# Mutations in an antibody Fv directed at a UPF0033 domain

The target was a UPF0033 domain-containing protein from unclassified Candidatus Rokubacteria. Its site comprised two helical stretches and a neighbouring loop, with nonpolar side chains among charged and polar ones.

Target sequence: MDSPHQVLDCRDELCPGPVIKVAKTLKTLGLNQVLEVHATDPGVVPDMEALAKQTGQQILEVVQEPDRTRILIRRLR

Starting heavy-chain and light-chain sequences: VH: EVQLVQSGAEVKKPGESLKISCKGSGYSITNDFIGWVRQMPGKGLEWMGIIWVAVSSARYSPSFQGQVTISADKSISTAYLQWSSLKASDTAMYYCARTDLRNLSEEFDIWGQGTMVTVSS VL: DIQMTQSPSTLSASVGDRVTITCRASQSIDDDLAWYQQRPGKAPKLLIYKASSLHSGVPSRFSGSGSGTEFTLTISSLQPDDFATYYCQHWSSSGTPITFGQGTKVEIK

Backbone model:
């Protein structure tokens, strides 16, 4: 289980806010570093999967919690 | 050459419906965010909304929420802006513009040529 | 929400003049600001992104500076094609995603 290099708060944001914020933040990470995203948008998981596919990143984990969704994304490109 | 090509000018009456289009030429818009921008005669640029084409997820400016529908058809590389009932105050130039998510960009680097919509009795 | 205010609203200038346009954000936006040019009857085009980075194909007489709340677009030596309206724009990572300034029209003197 990889520890995140950075945690990004996208709670109470709706598409495309979380996607843009994640894309921008991933640019600041090094290759193989992990971003942990916290979100509440019901559509966030499909959105992060689409982002990862389109940009060549890797979804490591998706954890549904009562008050948020946590998504771990590794920068590969 | 990569372009956004918009549908032609429209002359409509109040109460009519309208759907205008924005098509990727020389590329597919599948990976784009496509934004729609209104410019009323002699006025500045107003952001209306944006769609992430890959997942057909649209978000609207509060001023335009419920006033228009933004959609896309990936199979023909086309985004749309649609009114169910036009008003005279909808008379304006409408631009589409894109940002390329693959480059992790947030700027509108390509704009369509614009579609003039005239709504008059 | 973040508001973008440009000044001046209109300026008159001659070919060869140095022109400076200001954009102020109601809150700090770091360097997340773009500049667009719109010539009469034409679509806008991107000039500057990230406050100071020149978009591909834009002449070097255009430059951008600033961070935080105050930003400047400068045209070092105005050319005939530069008589246009200029807009600043912020793409927020949260809240309302896109905000334009009201525009600055550069007119021939």
């Amino acid at each position: 289980m990889d520890s995140p290099h950075q945690v990004l708060d996208c709670r109470d944001e709706l598409c495309p806010g979380p996607v843009i914020k994640v894309a921008k933040t991933l640019k600041t990470l090094g290759l193989n570093q992990v971003l942990e995203v916290h979100a509440t948008d019901p559509g966030v998981v499909p959105d992060m999967e689409a982002l990862a596919k389109q940009t060549g990143q890797q979804i490591l984990e998706v954890v549904q919690e009562p008050d948020r969704t946590r998504i771990l994304i590794r920068r590969l490109r | 050459e990569v372009q956004l090509v918009q549908s032609g000018a429209e002359v409509k009456k109040p109460g009519e419906s309208l759907k205008i289009s924005c098509k990727g030429s020389g590329y597919s818009i599948t990976n784009d965010f496509i934004g729609w921008v209104r410019q009323m005669p002699g006025k500045g640029l107003e952001w209306m909304g944006i769609i992430w084409v890959a997942v057909s997820s649209a978000r609207y400016s509060p001023s335009f929420q419920g006033q228009v529908t933004i959609s896309a058809d990936k199979s023909i590389s086309t985004a749309y802006l649609q009114w169910s009932s036009l008003k005279a105050s909808d008379t304006a130039m409408y631009y589409c513009a894109r940002t390329d998510l693959r480059n992790l960009s947030e700027e509108f680097d390509i704009w369509g040529q614009g579609t003039m919509v005239t709504v008059s009795s | 929400d973040i508001q973008m205010t440009q000044s001046p609203s209109t300026l008159s200038a001659s070919v060869g003049d140095r022109v400076t346009i200001t954009c102020r954000a109601s809150q700090s936006i770091d360097d997340d600001l773009a500049w667009y040019q719109q010539r009469p009857g034409k679509a806008p085009k991107l000039l500057i992104y990230k406050a100071s980075s020149l978009h591909s194909g834009v002449p070097s007489r255009f430059s951008g500076s600033g961070s935080g709340t105050e930003f400047t677009l400068t045209i070092s030596s105005l050319q005939p094609d530069d008589f246009a309206t200029y807009y600043c724009q912020h793409w927020s990572s949260s809240g309302t995603p896109i905000t334009f300034g009201q525009g600055t029209k550069v007119e021939i003197k």

Residues are numbered sequentially along each chain, not by an antibody convention. All structures and outcomes were model predictions, and experiments might show otherwise.

Initially, heavy-chain Phe33 lay against target Pro16, Val19 and Ile20, and light-chain Trp91 also met Ile20. Heavy-chain Glu106 and light-chain Asp32 formed salt bridges with target Lys24. Each candidate was made from, and compared with, the incumbent, the best design so far.

## Isoleucine and aspartate in place of heavy-chain Leu101 and Glu106

With isoleucine at 101 and aspartate at 106, both in CDR-H3, the predicted interface was likely better than the starting one. Leucine had contacted target Val19 and Leu51, whereas isoleucine kept only Leu51. The shorter acid retained the salt bridge to target Lys24 with less packing, and heavy-chain Trp52 gained a hydrogen bond to target Gln54. Both mutations were carried forward, their separate contributions unknown.

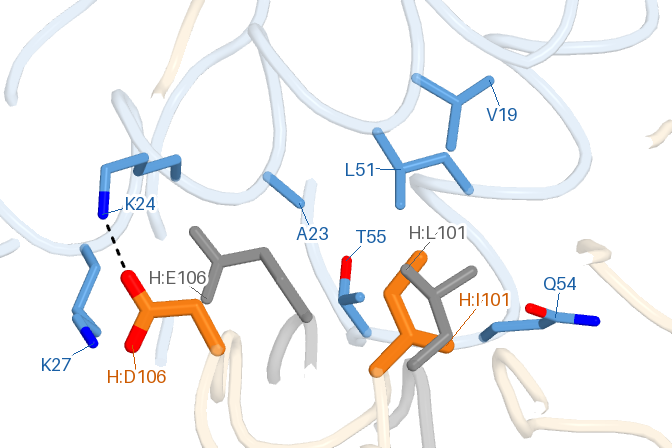
Heavy-chain Ile101 and Asp106 near target Val19, Lys24 and Leu51, with old side chains gray, new ones orange and target residues blue. Only one of the repeated predictions is pictured each time, with dashes for its possible hydrogen bonds; a bond that most other predictions lack is treated as absent in the text.

## Phenylalanine in place of heavy-chain Trp52

Applied to this incumbent, phenylalanine at CDR-H2 position 52 was predicted to be detrimental to binding. The smaller ring kept target Val19 and Ala50 but lost Asp47 and Leu51 and, lacking the indole nitrogen, the hydrogen bond to Gln54. These losses may have gone uncompensated in this background, and tryptophan stayed.

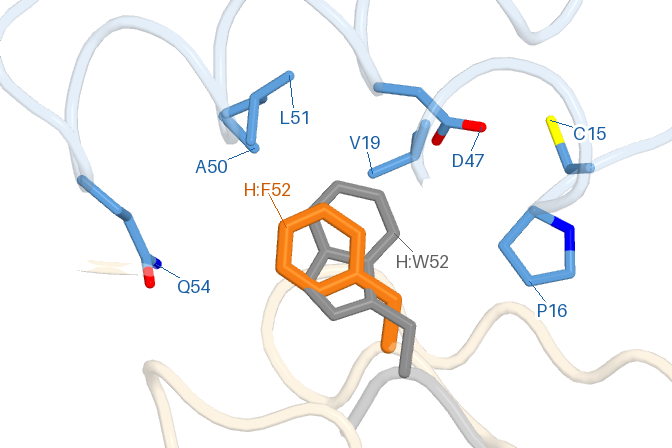
Phenylalanine in place of heavy-chain Trp52, with target Val19, Asp47, Ala50, Leu51 and Gln54.

## Proline in place of heavy-chain Ala54

Modelling proline at CDR-H2 position 54 suggested essentially unchanged binding. Alanine had grazed target Gln54, and proline grazed Ala50 as well. Heavy-chain Asp106 gained packing against target Lys24, perhaps offsetting heavy-chain Trp52's loss of its contact with target Asp47 and its hydrogen bond to Gln54. Proline was not adopted.

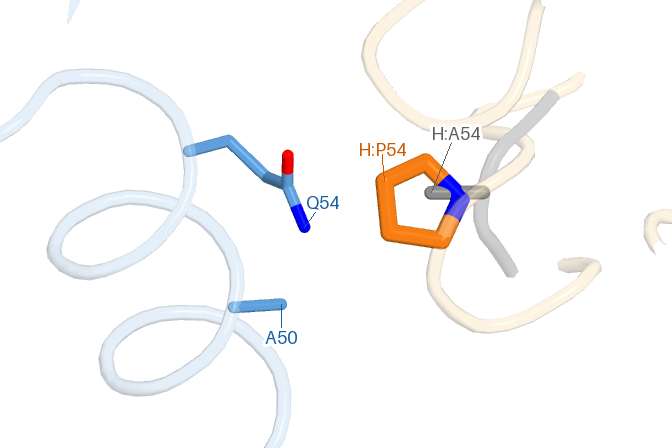
Proline in place of heavy-chain Ala54, with target Ala50 and Gln54.

## Lysine and isoleucine in place of light-chain Ser93 and Ser94

As far as predicted binding went, lysine at 93 with isoleucine at 94 in CDR-L3 was detrimental. Lysine rested against target Lys24, as the incumbent's serine had, while isoleucine brushed target Lys21 from a position with no steady contact before. Heavy-chain Ile101 gained target Thr55. Positive charge beside the target's lysines may have been costly, although neither mutation was isolated. Both serines were kept.

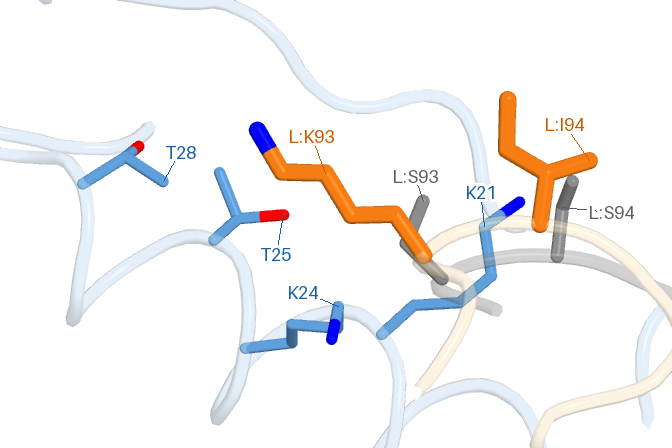
Lysine and isoleucine at light-chain positions 93 and 94, with target Lys21 and Lys24.

## Serine in place of heavy-chain Asn31

Serine was introduced at CDR-H1 position 31, with no appreciable net effect on computed binding. It still lay against target Gln54 but lacked asparagine's hydrogen bond to it. The bond from heavy-chain Trp52 to that glutamine also disappeared, as did the salt bridge from light-chain Asp32 to target Lys24. The contacts did not explain this tolerance, and the incumbent stood.

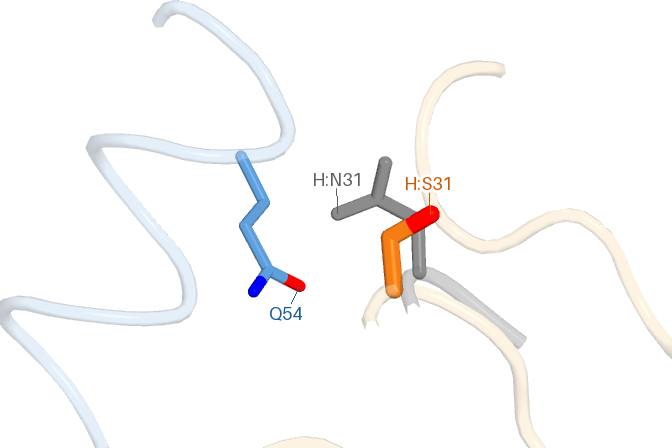
Serine in place of heavy-chain Asn31, with target Gln54.

## Valine and glutamine in place of heavy-chain Ile101 and Asp106

Valine at 101 with glutamine at 106 was unfavorable for predicted binding. Isoleucine had packed against target Leu51, whereas valine, one carbon smaller, only skimmed Leu51 and Gln54. Neutral glutamine contacted target Lys24 but could not reproduce aspartate's salt bridge. Either loss could have been responsible, and the pair was discarded.

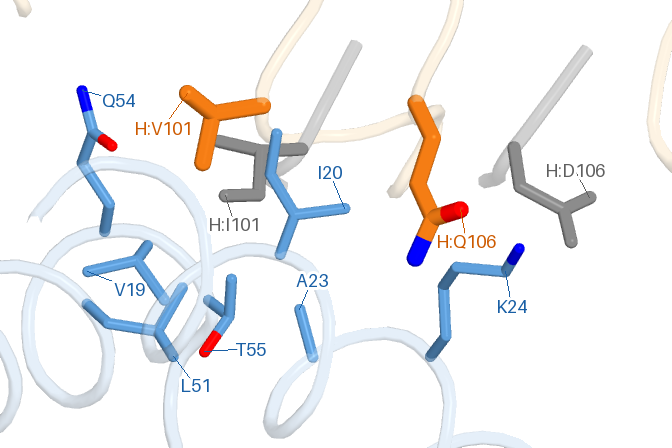
Valine and glutamine at heavy-chain positions 101 and 106, with target Lys24, Leu51 and Gln54.

## Arginine in place of heavy-chain Leu104

With arginine at CDR-H3 position 104, the modelled interface was likely worse than the incumbent's. Leucine had nestled among target Ala23, Leu26, Lys27 and Thr55, but arginine made only glancing contact with Lys27. A long cation probably suited this largely nonpolar, lysine-edged patch poorly. Although heavy-chain Asp106 gained packing against target Lys24, leucine was retained.

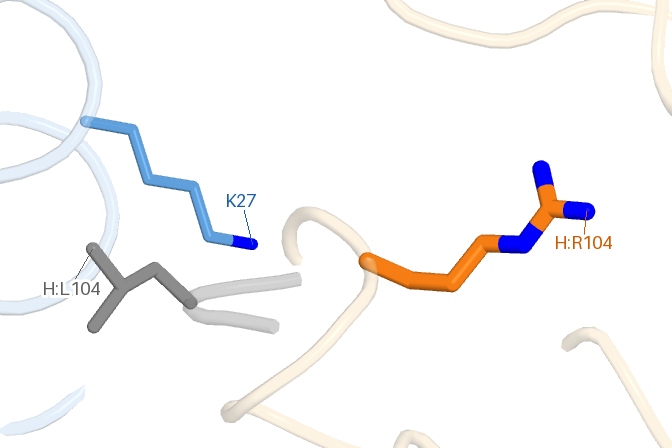
Arginine in place of heavy-chain Leu104 near target Lys27, with the old binder superimposed on the new pose.

## Threonine in place of heavy-chain Val55

Threonine at CDR-H2 position 55 was predicted to benefit binding. Valine had lightly touched target Cys15 and Asp47, and threonine touched Asp47 and Ala50 just as lightly, while heavy-chain Asp106 gained packing against target Lys24. Exchanging a methyl for a hydroxyl may have suited the nearby carboxylate, although no hydrogen bond to it appeared in this candidate. The mutation was carried forward.

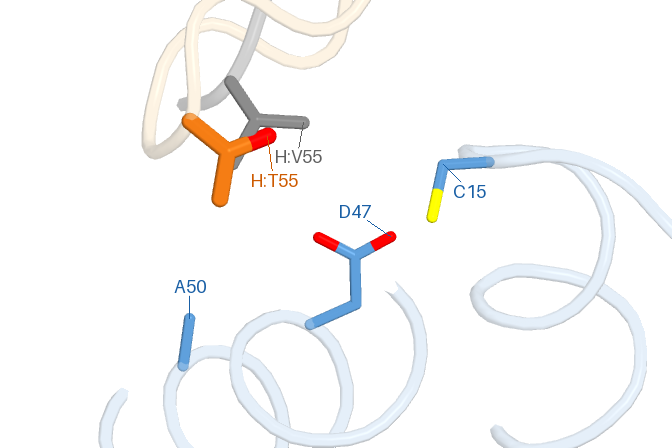
Threonine in place of heavy-chain Val55, with target Cys15, Asp47 and Ala50.

## Asparagine in place of heavy-chain Ser57

Modelling asparagine at CDR-H2 position 57 suggested poorer binding. Serine had only grazed target Cys15 and Pro16, whereas asparagine packed against Cys15 and hydrogen-bonded to Asp47. However, target Gln54 lost its hydrogen bonds to heavy-chain Asn31 and the heavy-chain Thr30 backbone. The local gain apparently came at a greater cost elsewhere, and serine stayed.

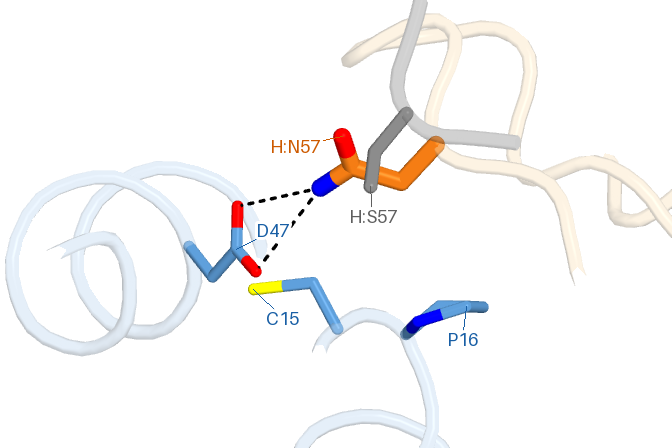
Asparagine in place of heavy-chain Ser57, with target Cys15, Pro16 and Asp47.

## Tyrosine in place of heavy-chain Leu104

For predicted binding, tyrosine at 104 was detrimental. It kept leucine's contacts with target Lys27 and Thr55 and hydrogen-bonded to Gln57, but lost Ala23. Heavy-chain Thr55 gained a hydrogen bond to target Asp47, while the backbone bond between heavy-chain Asn103 and target Lys27 disappeared. The rigid ring probably fitted less well than leucine, and it was rejected.

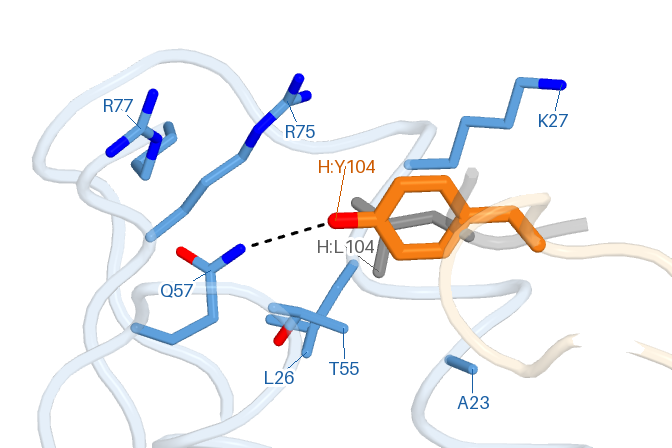
Tyrosine in place of heavy-chain Leu104, with target Ala23, Lys27, Thr55 and Gln57.

## Valine in place of both heavy-chain Leu104 and light-chain Trp91

Valine was placed at heavy-chain 104 and light-chain 91, and a large impairment of computed binding followed. The heavy-chain valine kept target Lys27 but lost Ala23 and Thr55, while the CDR-L3 valine lost tryptophan's contact with target Ile20 and found no steady partner. Heavy-chain Asn103 lost its backbone bond to target Lys27, and light-chain Ser93 its packing against target Lys21. New contacts from heavy-chain Thr55 and Ser57 to target Asp47 and Cys15, respectively, did not compensate. Removing nonpolar bulk at two sites was the likely cause, in unknown proportions, and neither mutation was kept.

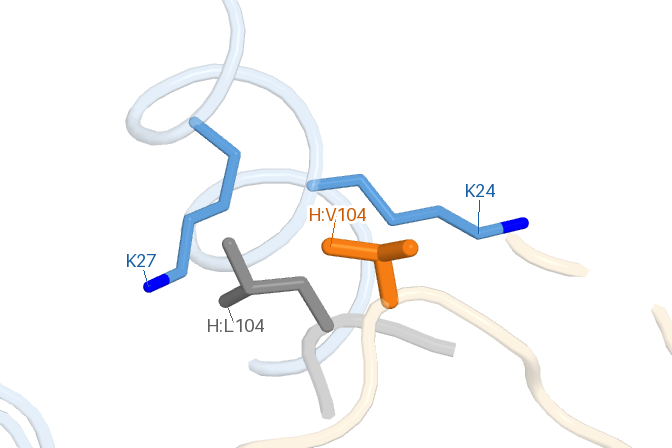
Valine in place of heavy-chain Leu104 near target Lys24 and Lys27, with the old binder superimposed on the new pose.

## Glutamate in place of heavy-chain Leu104

Glutamate at 104 was unfavorable for modelled binding. It gave up leucine's packing against target Ala23, Lys27 and Thr55, merely brushing the lysine without a salt bridge. Together with arginine, tyrosine and valine, this implied that nonpolar fit mattered more here than charge. Leucine remained.

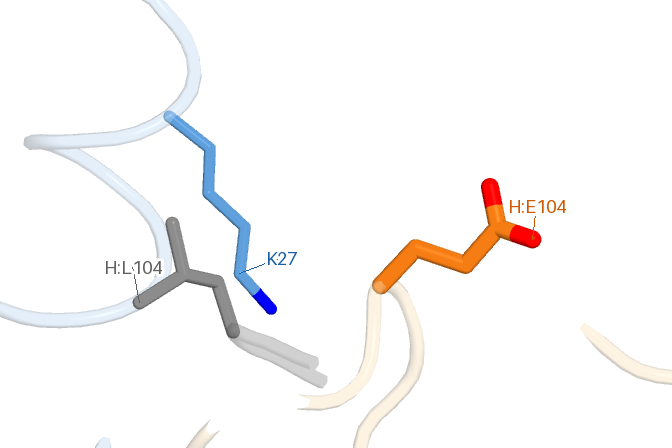
Glutamate in place of heavy-chain Leu104 near target Lys27, with the old binder superimposed on the new pose.

## Lysine in place of heavy-chain Ala58

With lysine at CDR-H2 position 58, the predicted interface was likely better than the incumbent's. Both side chains only skirted target Cys15 and Pro16, although heavy-chain Asn31 gained packing against target Gln54. The local contacts offered no clear explanation. Lysine was carried forward.

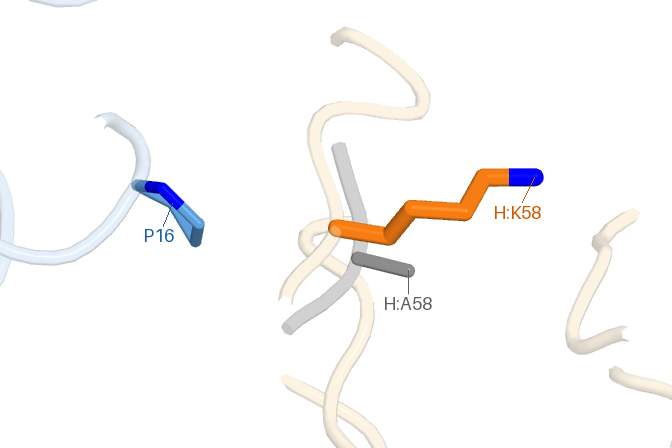
Lysine in place of heavy-chain Ala58, with target Pro16.

## Asparagine in place of heavy-chain Ser57, alongside Lys58

Applied to the new incumbent, asparagine at 57 was predicted to be detrimental to binding. Serine's faint contacts with target Cys15, Pro16 and Asp47 gave way to packing against Cys15 and Asp47 and hydrogen bonds to Asp41 and Asp47. Heavy-chain Ile50 and Thr55 also gained packing. However, heavy-chain Phe33 lost target Ile20, and heavy-chain Trp52 lost target Leu51 and its bond to Gln54. The larger side chain again seemed to disturb other contacts, and serine was kept.

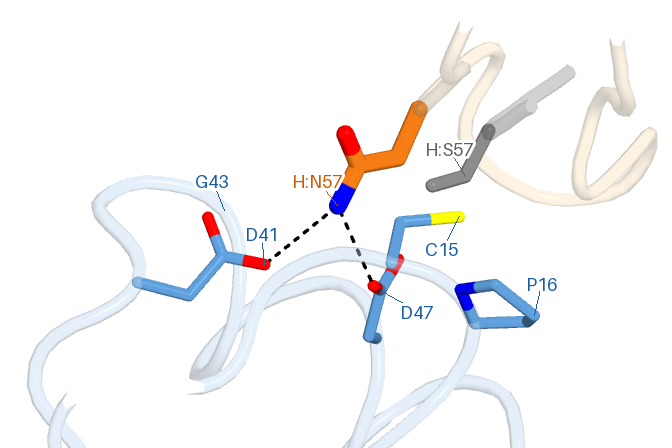
Asparagine in place of heavy-chain Ser57, with target Cys15, Asp41 and Asp47.

## Phenylalanine in place of heavy-chain Trp52, alongside Thr55 and Lys58

Modelling phenylalanine at 52 in this background suggested better binding. As before, it lost target Leu51 and the hydrogen bond to Gln54, but it now kept Asp47 as well as Val19 and Ala50, and added Pro16. Heavy-chain Thr55 and Lys58, both adopted since the earlier attempt, may singly or together have let the smaller ring sit differently. The mutation was accepted.

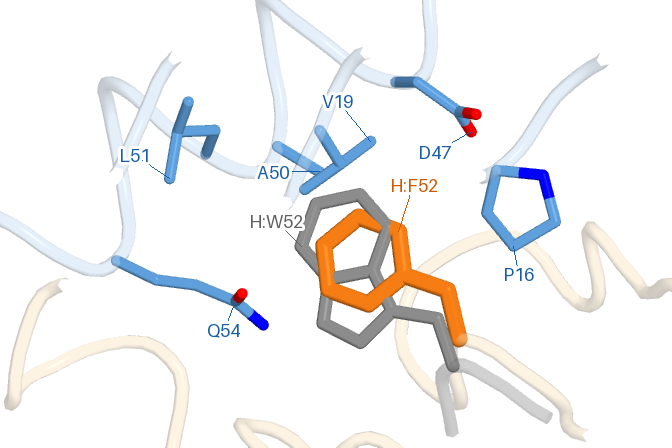
Phenylalanine in place of heavy-chain Trp52, with target Pro16, Val19, Asp47 and Ala50.

## The final design and the target's preferences

That candidate was the best overall, with a confidently modelled interface and far better predicted binding than the start. It carried heavy-chain Phe52, Thr55, Lys58, Ile101 and Asp106, with the light chain unchanged.

Final sequences: VH: EVQLVQSGAEVKKPGESLKISCKGSGYSITNDFIGWVRQMPGKGLEWMGIIFVATSSKRYSPSFQGQVTISADKSISTAYLQWSSLKASDTAMYYCARTDIRNLSDEFDIWGQGTMVTVSS VL: DIQMTQSPSTLSASVGDRVTITCRASQSIDDDLAWYQQRPGKAPKLLIYKASSLHSGVPSRFSGSGSGTEFTLTISSLQPDDFATYYCQHWSSSGTPITFGQGTKVEIK

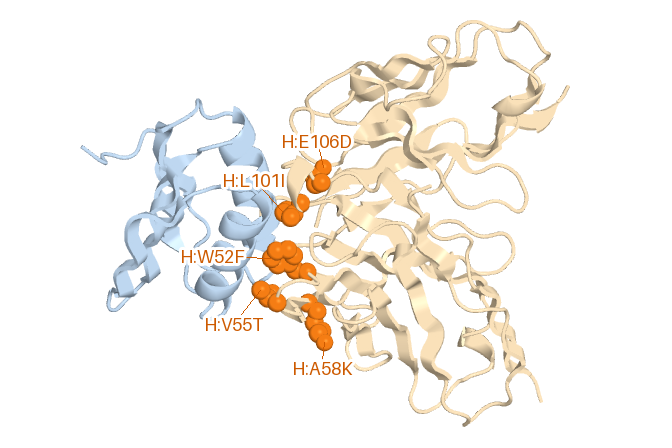
The final complex, with the target pale blue, the binder pale orange and side chains that differ from the start as orange spheres.

The predictions favored aromatic cover of target Pro16, Val19, Ile20 and Ala50, shared among heavy-chain Phe33, heavy-chain Phe52 and light-chain Trp91. Phenylalanine was preferred at 52 only in the background containing heavy-chain Thr55 and Lys58. Branched aliphatic side chains completed the packing: heavy-chain Ile101 against target Val19, Ala23 and Leu51, and heavy-chain Leu104 against target Ala23, Lys27 and Thr55.

Around this core, the favored design paired target Lys24 with acids at heavy-chain 106 and light-chain 32, target Asp47 with small hydroxyl side chains at heavy-chain 55 and 57, and target Gln54 with heavy-chain Asn31, where serine was tolerated. The predictions argued against charge or an aromatic ring at heavy-chain 104 and against asparagine at heavy-chain 57. They also disfavored the paired mutations that trimmed nonpolar bulk, removed an acid from beside target Lys24 or placed a lysine next to it.